# Fitting an antibody to a helical face of a HEPN domain protein

How can a binder satisfy charged groups and a loop's backbone while also covering the nonpolar side chains beside them? That is the problem posed by this mostly helical site on the SAV-6107-like HEPN domain-containing protein from Amycolatopsis.

Target sequence: MTSVLTDNLGNTRPVPRPRPRPVTSDTLAELARLAALAELARRSSPSLMHHAILAGTSPATVAAAAQVDVAEAHIRWHEWADTAVGRDEYLRVHTAFAEAVVARHDALEEDL

Starting antibody Fv: VH: EVTLKESGPALVKPTQTLTLTCTFSGFSLSELNVQIGWIRQPPGKALEWLANIDGDDNKYYNPSLKNRLTISKDTSKNQVVLTMTNMDPVDTATYYCARVRNGRLAVWGQGTMVTVSS VL: DIQMTQSPSSLSASVGDRVTITCLASEDINYEIAWYQQKPGKAPKLLIYANSFLDSGVPSRFSGSGSGTDYTLTISSLQPEDFATYYCQQGYTDVLTFGGGTKVEIK

Modelled complex:
């Protein structure tokens, strides 16, 4: 059913329907917001990984919480830690990650 | 951009003291986990680490050469200085300085050749 | 200090070959090993640090592995530009030590 406009003389023409908001503009804004959240999480998670591991949480558990495999967690942690933590803490957490990466690799090879 | 450049004499006589200067830019020794290190390489031979210094003035030396080496820094000039006493022809080598981070030699200077002969 | 025994001292290989270079540390170095490439007349270049991390711009055919005292650099498919001498170096202690080097020649 099409609405019409009627002028003072009774002539009619179709009423333009309100156009839906352009999806691309709203969609692009939402994509930008999601990208910003992802970047914030990426920048913040290495320090959380670091302190959790120093407190006794395994690298495998930390990686699972971050929803990445332990090798990826190791890379993300190292990129931050290299310039952000002192040598003693760096060595402790690096060793823990490296051992977990080796253990993960060994487990996958045994299942073959 | 991080750069390092070695300077010093190309020729030294036996028994003299060698003084080498590393001039660096693009970073500060006050950065966490950063050191400046010295490495040498005799022609056709392996790399040999000599000494490191950090921003807190902690100094680390190759034990076999410790009695002959002194490392120091001048942070106002972005320079690190290595001295090596009692030079001998076996000390003929290319001498490099490098930025050290967490135990690795991440950025190297181009090196300076030092020949020890009479 | 920690001695690094690198082997072989030299090798020849063809383009496309898989090349393996090993370093044995006299004590456990807990993954704190770096690998360097040096071409004639040039300063060494960092390839791999902390055992398995590639330095920026290093091709993915280079990889590092190992644990404890036994570490390995692997070039999965040797290229003509990989003709060089390779060195390992431990950074676990404050006294840094290098291996003796491995000269890689392309047949």
């Amino acid at each position: 059913m099409t609405s019409v406009l009627t002028d003072n003389l009774g002539n009619t023409r179709p009423v333009p329907r309100p156009r839906p908001r352009p999806v691309t503009s709203d969609t692009l804004a939402e994509l930008a917001r999601l990208a910003a959240l992802a970047e914030l999480a990426r920048r913040s998670s290495p320090s959380l990984m670091h302190h959790a591991i120093l407190a006794g949480t395994s690298p495998a558990t930390v990686a699972a919480a971050a929803q990445v495999d332990v090798a990826e967690a190791h890379i993300r942690w190292h990129e931050w830690a290299d310039t952000a933590v002192g040598r003693d803490e760096y060595l402790r957490v690096h060793t823990a990650f490296a051992e977990a990466v080796v253990a993960r690799h060994d487990a996958l090879e045994e299942d073959l | 951009e991080v750069t390092l450049k070695e300077s010093g004499p190309a020729l030294v006589k036996p028994t003299q003291t060698l003084t080498l200067t590393c001039t660096f830019s693009g970073f500060s020794l006050s950065e966490l986990n950063v050191q400046i290190g010295w490495i040498r390489q005799p022609p056709g031979k392996a790399l040999e680490w000599l000494a490191n210094i950090d921003g807190d003035d902690n100094k680390y030396y190759n034990p076999s050469l410790k009695n002959r080496l002194t490392i120091s820094k001048d942070t106002s000039k972005n320079q690190v200085v290595l001295t090596m006493t009692n030079m001998d022809p076996v000390d003929t080598a290319t001498y490099y300085c490098a930025r050290v981070r967490n135990g690795r030699l991440a950025v190297w200077g181009q090196g300076t050749m030092v020949t020890v002969s009479s | 200090d920690i001695q690094m025994t690198q082997s072989p001292s030299s090798l020849s290989a063809s383009v496309g070959d898989r090349v393996t270079i090993t370093c044995l540390a006299s004590e456990d170095i807990n993954y704190e090993i770096a690998w360097y490439q040096q071409k004639p007349g040039k300063a060494p270049k960092l390839l791999i640090y902390a055992n398995s991390f590639l330095d920026s711009g290093v091709p993915s055919r280079f990889s590092g592995s190992g644990s404890g005292t036994d570490y390995t650099l692997t070039i999965s498919s040797l290229q003509p530009e990989d003709f060089a001498t390779y060195y390992c170096q431990q950074g676990y202690t404050d006294v840094l030590t290098f291996g003796g080097g491995t000269k890689v020649e392309i047949k």

Binder residues are marked VH or VL and numbered sequentially along each chain, not by an antibody convention. Each trial makes one or more swaps in the incumbent, the best design so far, and is judged against it. All structures and outcomes here are computed predictions, with no experiment behind them.

## The central aspartate and the flanking helices

Is binding tighter or looser after VH N102->F, VL Y31->A and VL F53->I? Much tighter, by prediction, and this design becomes the incumbent. VH N102 hydrogen-bonds to target D82 and R87, whereas the phenylalanine lies against both and keeps the contact with target Y90. VL Y31 covers target T95, A98 and E99, while alanine only grazes target H94 and A98. VL I53 meets the same target residues as the ring it replaces: H74, I75 and H78. Nearby, VL E32 gains a hydrogen bond to target Y90. This trial alone cannot divide the credit among the swaps.

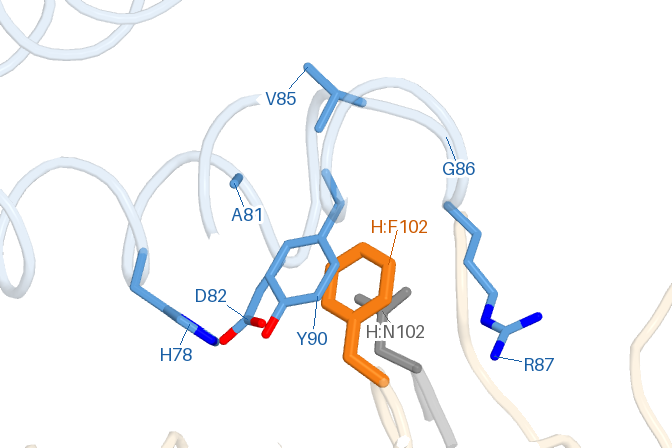
VH N102->F, with the old side chain in gray, the new in orange, and target residues including D82, R87 and Y90 in blue. In every panel, a dashed line is a polar contact in that particular model; the text counts only contacts that most of the models share.

## The backbone around the target's loop

Does the VH N33->D variant lose affinity for the target? Yes, the predicted loss is large. The asparagine hydrogen-bonds to the backbone of target D82 and V85, and with aspartate the complex cannot be placed reliably. A likely reason is that aspartate cannot donate hydrogen bonds and brings negative charge near target D82.

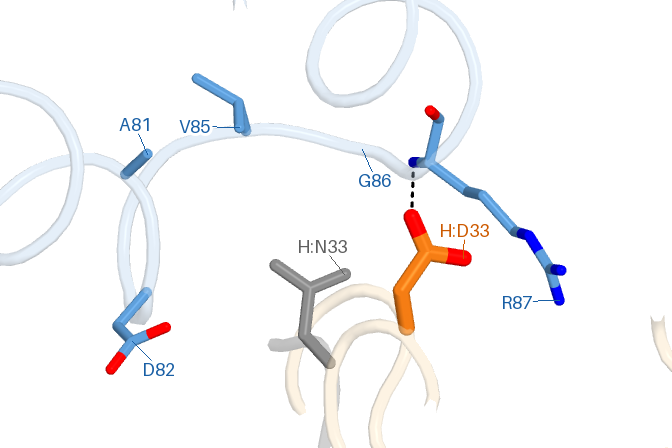
VH N33->D beside target D82, V85 and G86.

Does VH N33->L improve binding? No, it makes modelled binding far worse, again without a dependable structure. Leucine is about the size of asparagine but has no polar group to offer the backbone of target D82 and V85, so filling the space is apparently not enough.

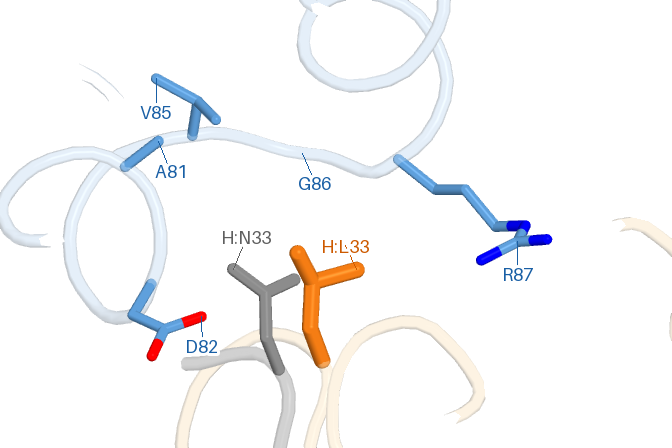
VH N33->L near target D82, V85 and R87.

## Around target R87 and Y90

Is binding tighter or looser after VL G91->S? Looser, as computed. Glycine and serine both merely brush target R87, so the contacts leave the loss unexplained.

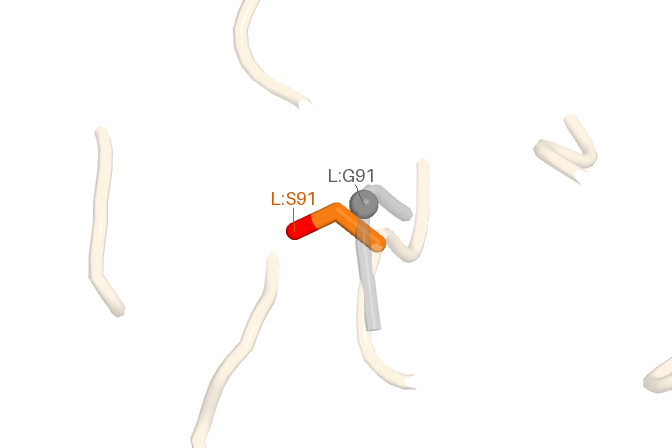
VL G91->S, with no target residue near enough to draw.

Does the VL E32->Y variant lose affinity? Yes, predicted affinity falls sharply. The glutamate hydrogen-bonds to target Y90 and H94 and rests against them and L91. The tyrosine variant yields no trustworthy arrangement, perhaps because a bulky ring cannot reproduce those bonds in the same space.

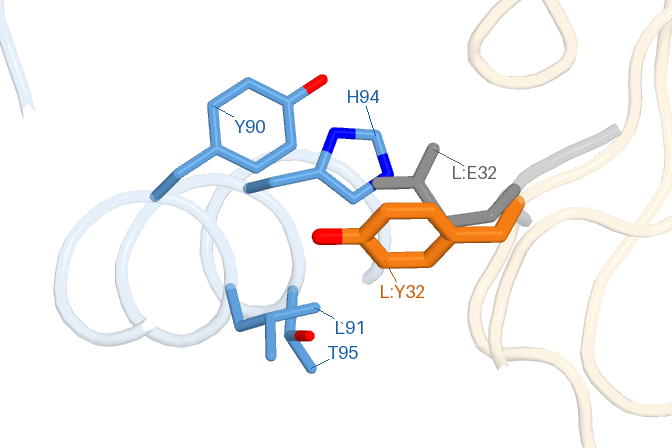
VL E32->Y facing target Y90, L91 and H94.

Do VH L32->I, VH F102->N and VL I53->F together improve binding? No, binding is expected to be far worse. VH I32 keeps leucine's contacts with target T83 and V85 but loses A84. VH N102 trades ring packing for hydrogen bonds to target D82 and R87, and VL F53 keeps isoleucine's neighbours. Any of the swaps could contribute.

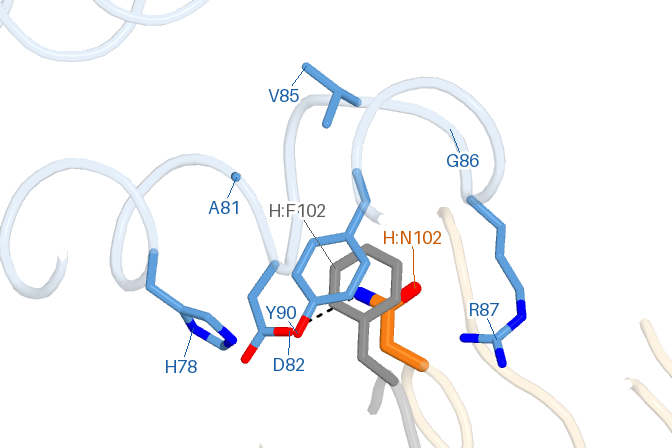
VH F102->N, one of this trial's swaps, among target D82, R87 and Y90.

Is binding tighter or looser after VH F102->N alone? Looser, in the prediction. Asparagine restores hydrogen bonds to target D82 and R87, but the ring's packing goes, and target R87 loses a hydrogen bond with the VL Y92 backbone and a salt bridge with VL D94. A broad aromatic face seems to suit this spot better, possibly because polar groups must shed water before they can pair.

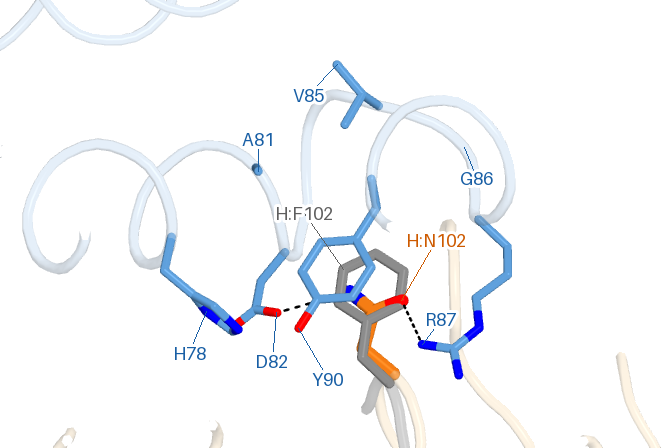
VH F102->N with target D82, R87 and Y90.

Does the VL D94->P variant lose affinity? No, predicted affinity is about the same, and the incumbent stays. Aspartate forms a salt bridge with target R87, while proline makes no lasting contact. The bridge appears to add little, as is common for ion pairs exposed to water.

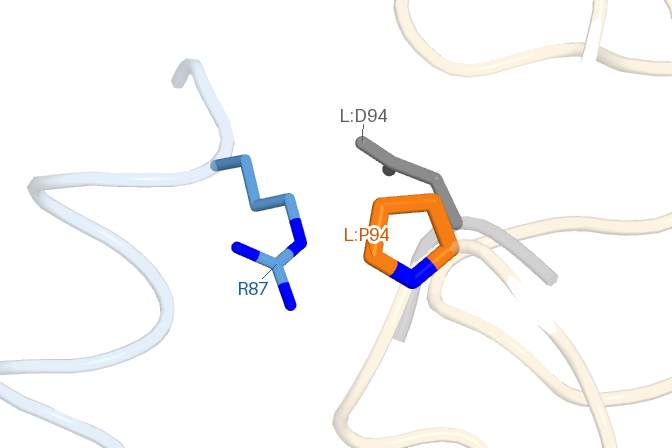
VL D94->P next to target R87.

## The loop and the helix that follows it

Do VH L32->K, VL A31->I and VL E32->L improve binding? No, computed binding is much worse. VH K32 lies along target T83, A84 and V85 as leucine does, and VL I31 meets target H94 and A98 more fully than alanine. VL L32 still touches target L91 and H94 but lacks glutamate's hydrogen bonds to target Y90 and H94. Their loss is a plausible cause, though it is not isolated here.

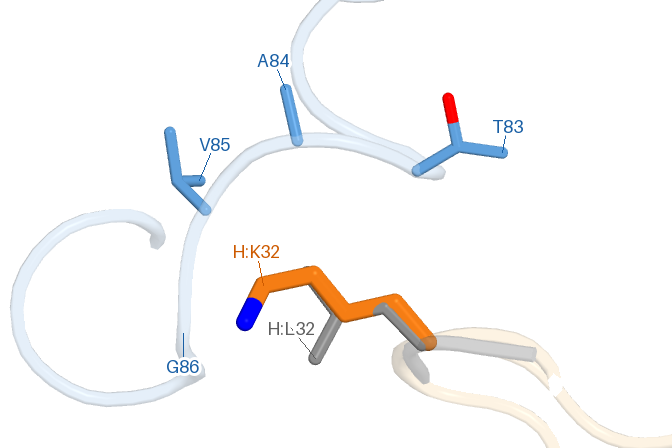
VH L32->K alongside target T83, A84 and V85.

Is binding tighter or looser after VH N33->H, VH R101->H and VH F102->N? Far looser, by prediction, with no reliable bound structure. All three incumbent residues touch target D82, so the swaps may undo that patch together. Their separate shares are unknown.

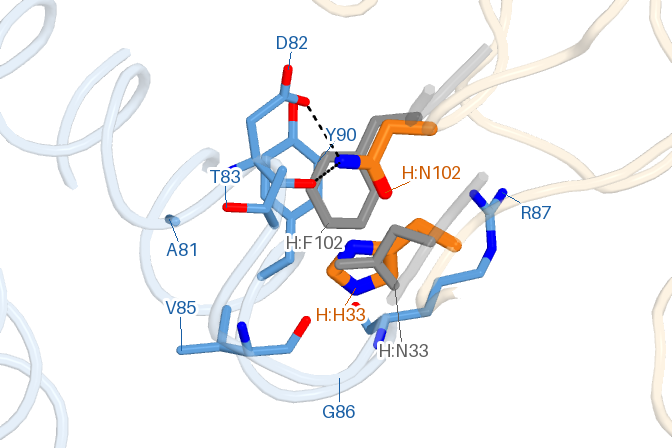
VH N33->H and VH F102->N around target D82, V85, R87 and Y90.

Does the VL N30->K variant lose affinity? No, it gains predicted affinity and becomes the incumbent. Both residues hydrogen-bond to target H94 through their own backbone, so the contacts do not account for the gain.

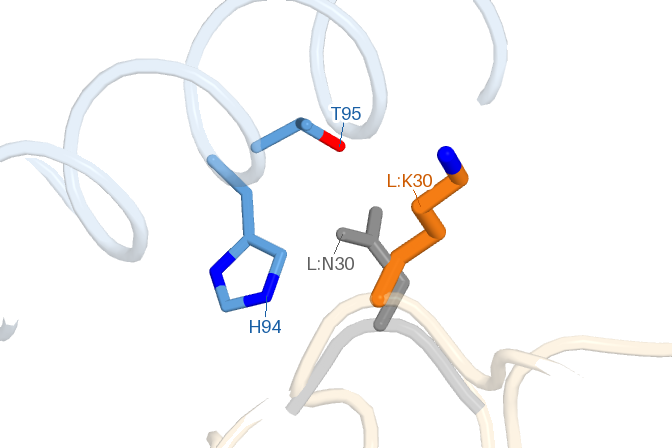
VL N30->K by target H94 and T95.

## Across the two helices

Does VL N51->F improve binding? Yes, modelled binding improves, and the swap joins the incumbent. Asparagine has no stable contact with the target, whereas phenylalanine reaches target H74 on one helix and A98, V101 and V102 on the other. The ring probably helps by burying this largely nonpolar surface. The VL A31 backbone also gains a hydrogen bond to target H94, and VL Y92 settles against target L91.

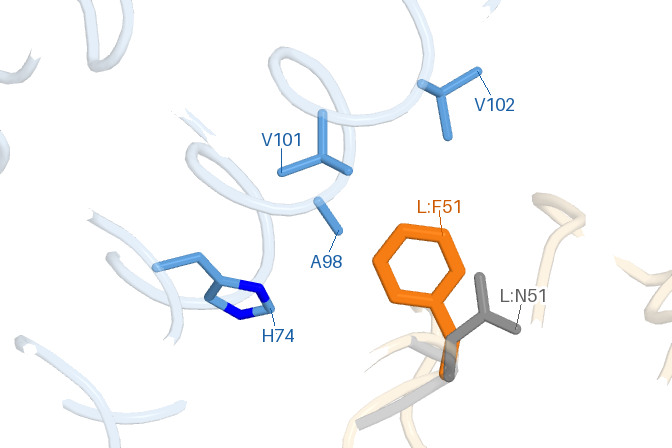
VL N51->F with target H74, A98, V101 and V102.

Is binding tighter or looser after VH F102->N, VL F51->L and VL I53->F? Much looser, as computed. VH N102 again exchanges ring packing for hydrogen bonds to target D82 and R87. VL L51, although nonpolar, fails to hold the patch that phenylalanine covers, and VL F53 still meets target H74, I75 and H78. The VH swap is unfavorable alone in an earlier trial, and the others may add to the loss.

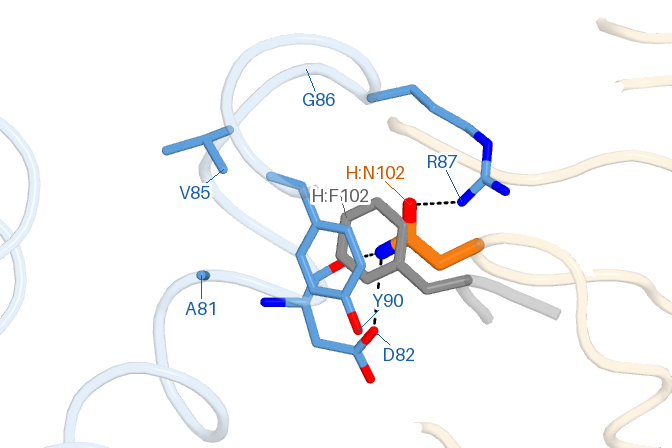
VH F102->N, from this combination, beside target D82, R87 and Y90.

Does the VL E32->P variant lose affinity? Yes, it is predicted to. Proline keeps only a contact with target H94, giving up glutamate's hydrogen bonds and its contacts with target Y90 and L91. The VL K30 backbone also loses its bond to target H94. As with tyrosine and leucine, the result suggests that the carboxylate's bonds matter.

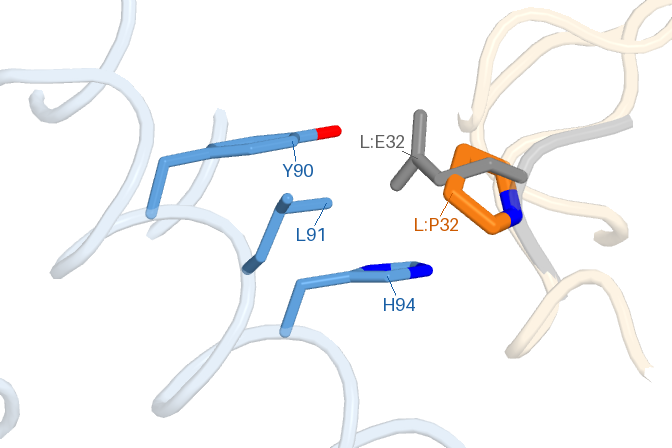
VL E32->P opposite target Y90, L91 and H94.

Does VL I53->F improve binding? No, it makes predicted binding worse. Either side chain rests on target H74, I75 and H78, but with the larger one, VL F51 loses touch with target H74 and V101. The two rings may compete for room.

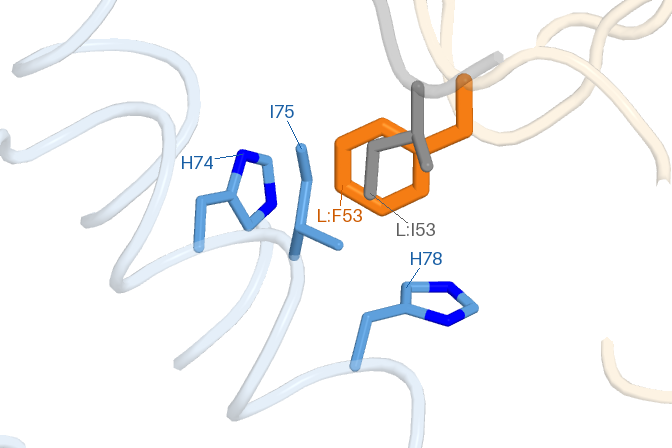
VL I53->F against target H74, I75 and H78.

## The whole interface

The best design carries VH N102->F with VL N30->K, Y31->A, N51->F and F53->I. Its interface is modelled with confidence, and it is predicted to bind far better than the starting Fv.

Final sequence: VH: EVTLKESGPALVKPTQTLTLTCTFSGFSLSELNVQIGWIRQPPGKALEWLANIDGDDNKYYNPSLKNRLTISKDTSKNQVVLTMTNMDPVDTATYYCARVRFGRLAVWGQGTMVTVSS VL: DIQMTQSPSSLSASVGDRVTITCLASEDIKAEIAWYQQKPGKAPKLLIYAFSILDSGVPSRFSGSGSGTDYTLTISSLQPEDFATYYCQQGYTDVLTFGGGTKVEIK

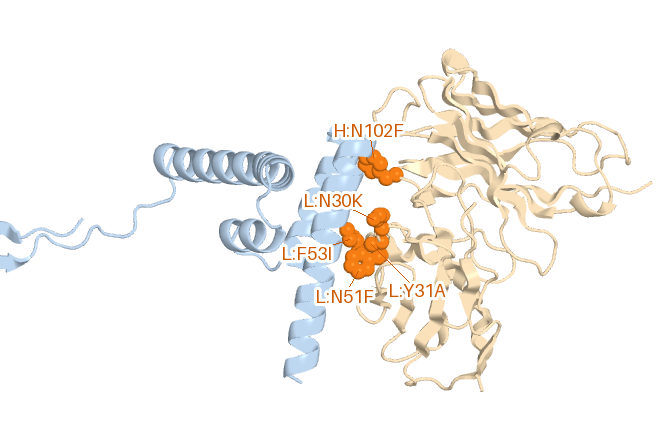
The final complex, with the target in pale blue, the binder in pale orange, and side chains that differ from the start as orange spheres.

What does this target want from a binder? The predictions favor specific polar partners in two places: asparagine at VH 33 for the backbone of target D82 and V85, and glutamate at VL 32 for target Y90 and H94. They favor phenylalanine at VH 102, over target D82, R87 and Y90, and at VL 51, spanning the helices, with the smaller isoleucine beside it at VL 53. Lysine is preferred to asparagine at VL 30 for unclear reasons. Alanine at VL 31 is never tested alone, and the VL D94 salt bridge looks dispensable.

The predictions argue against replacing either polar partner, even with a side chain of similar size, against placing a second ring at VL 53, and against giving up the VH 102 ring for extra hydrogen bonds.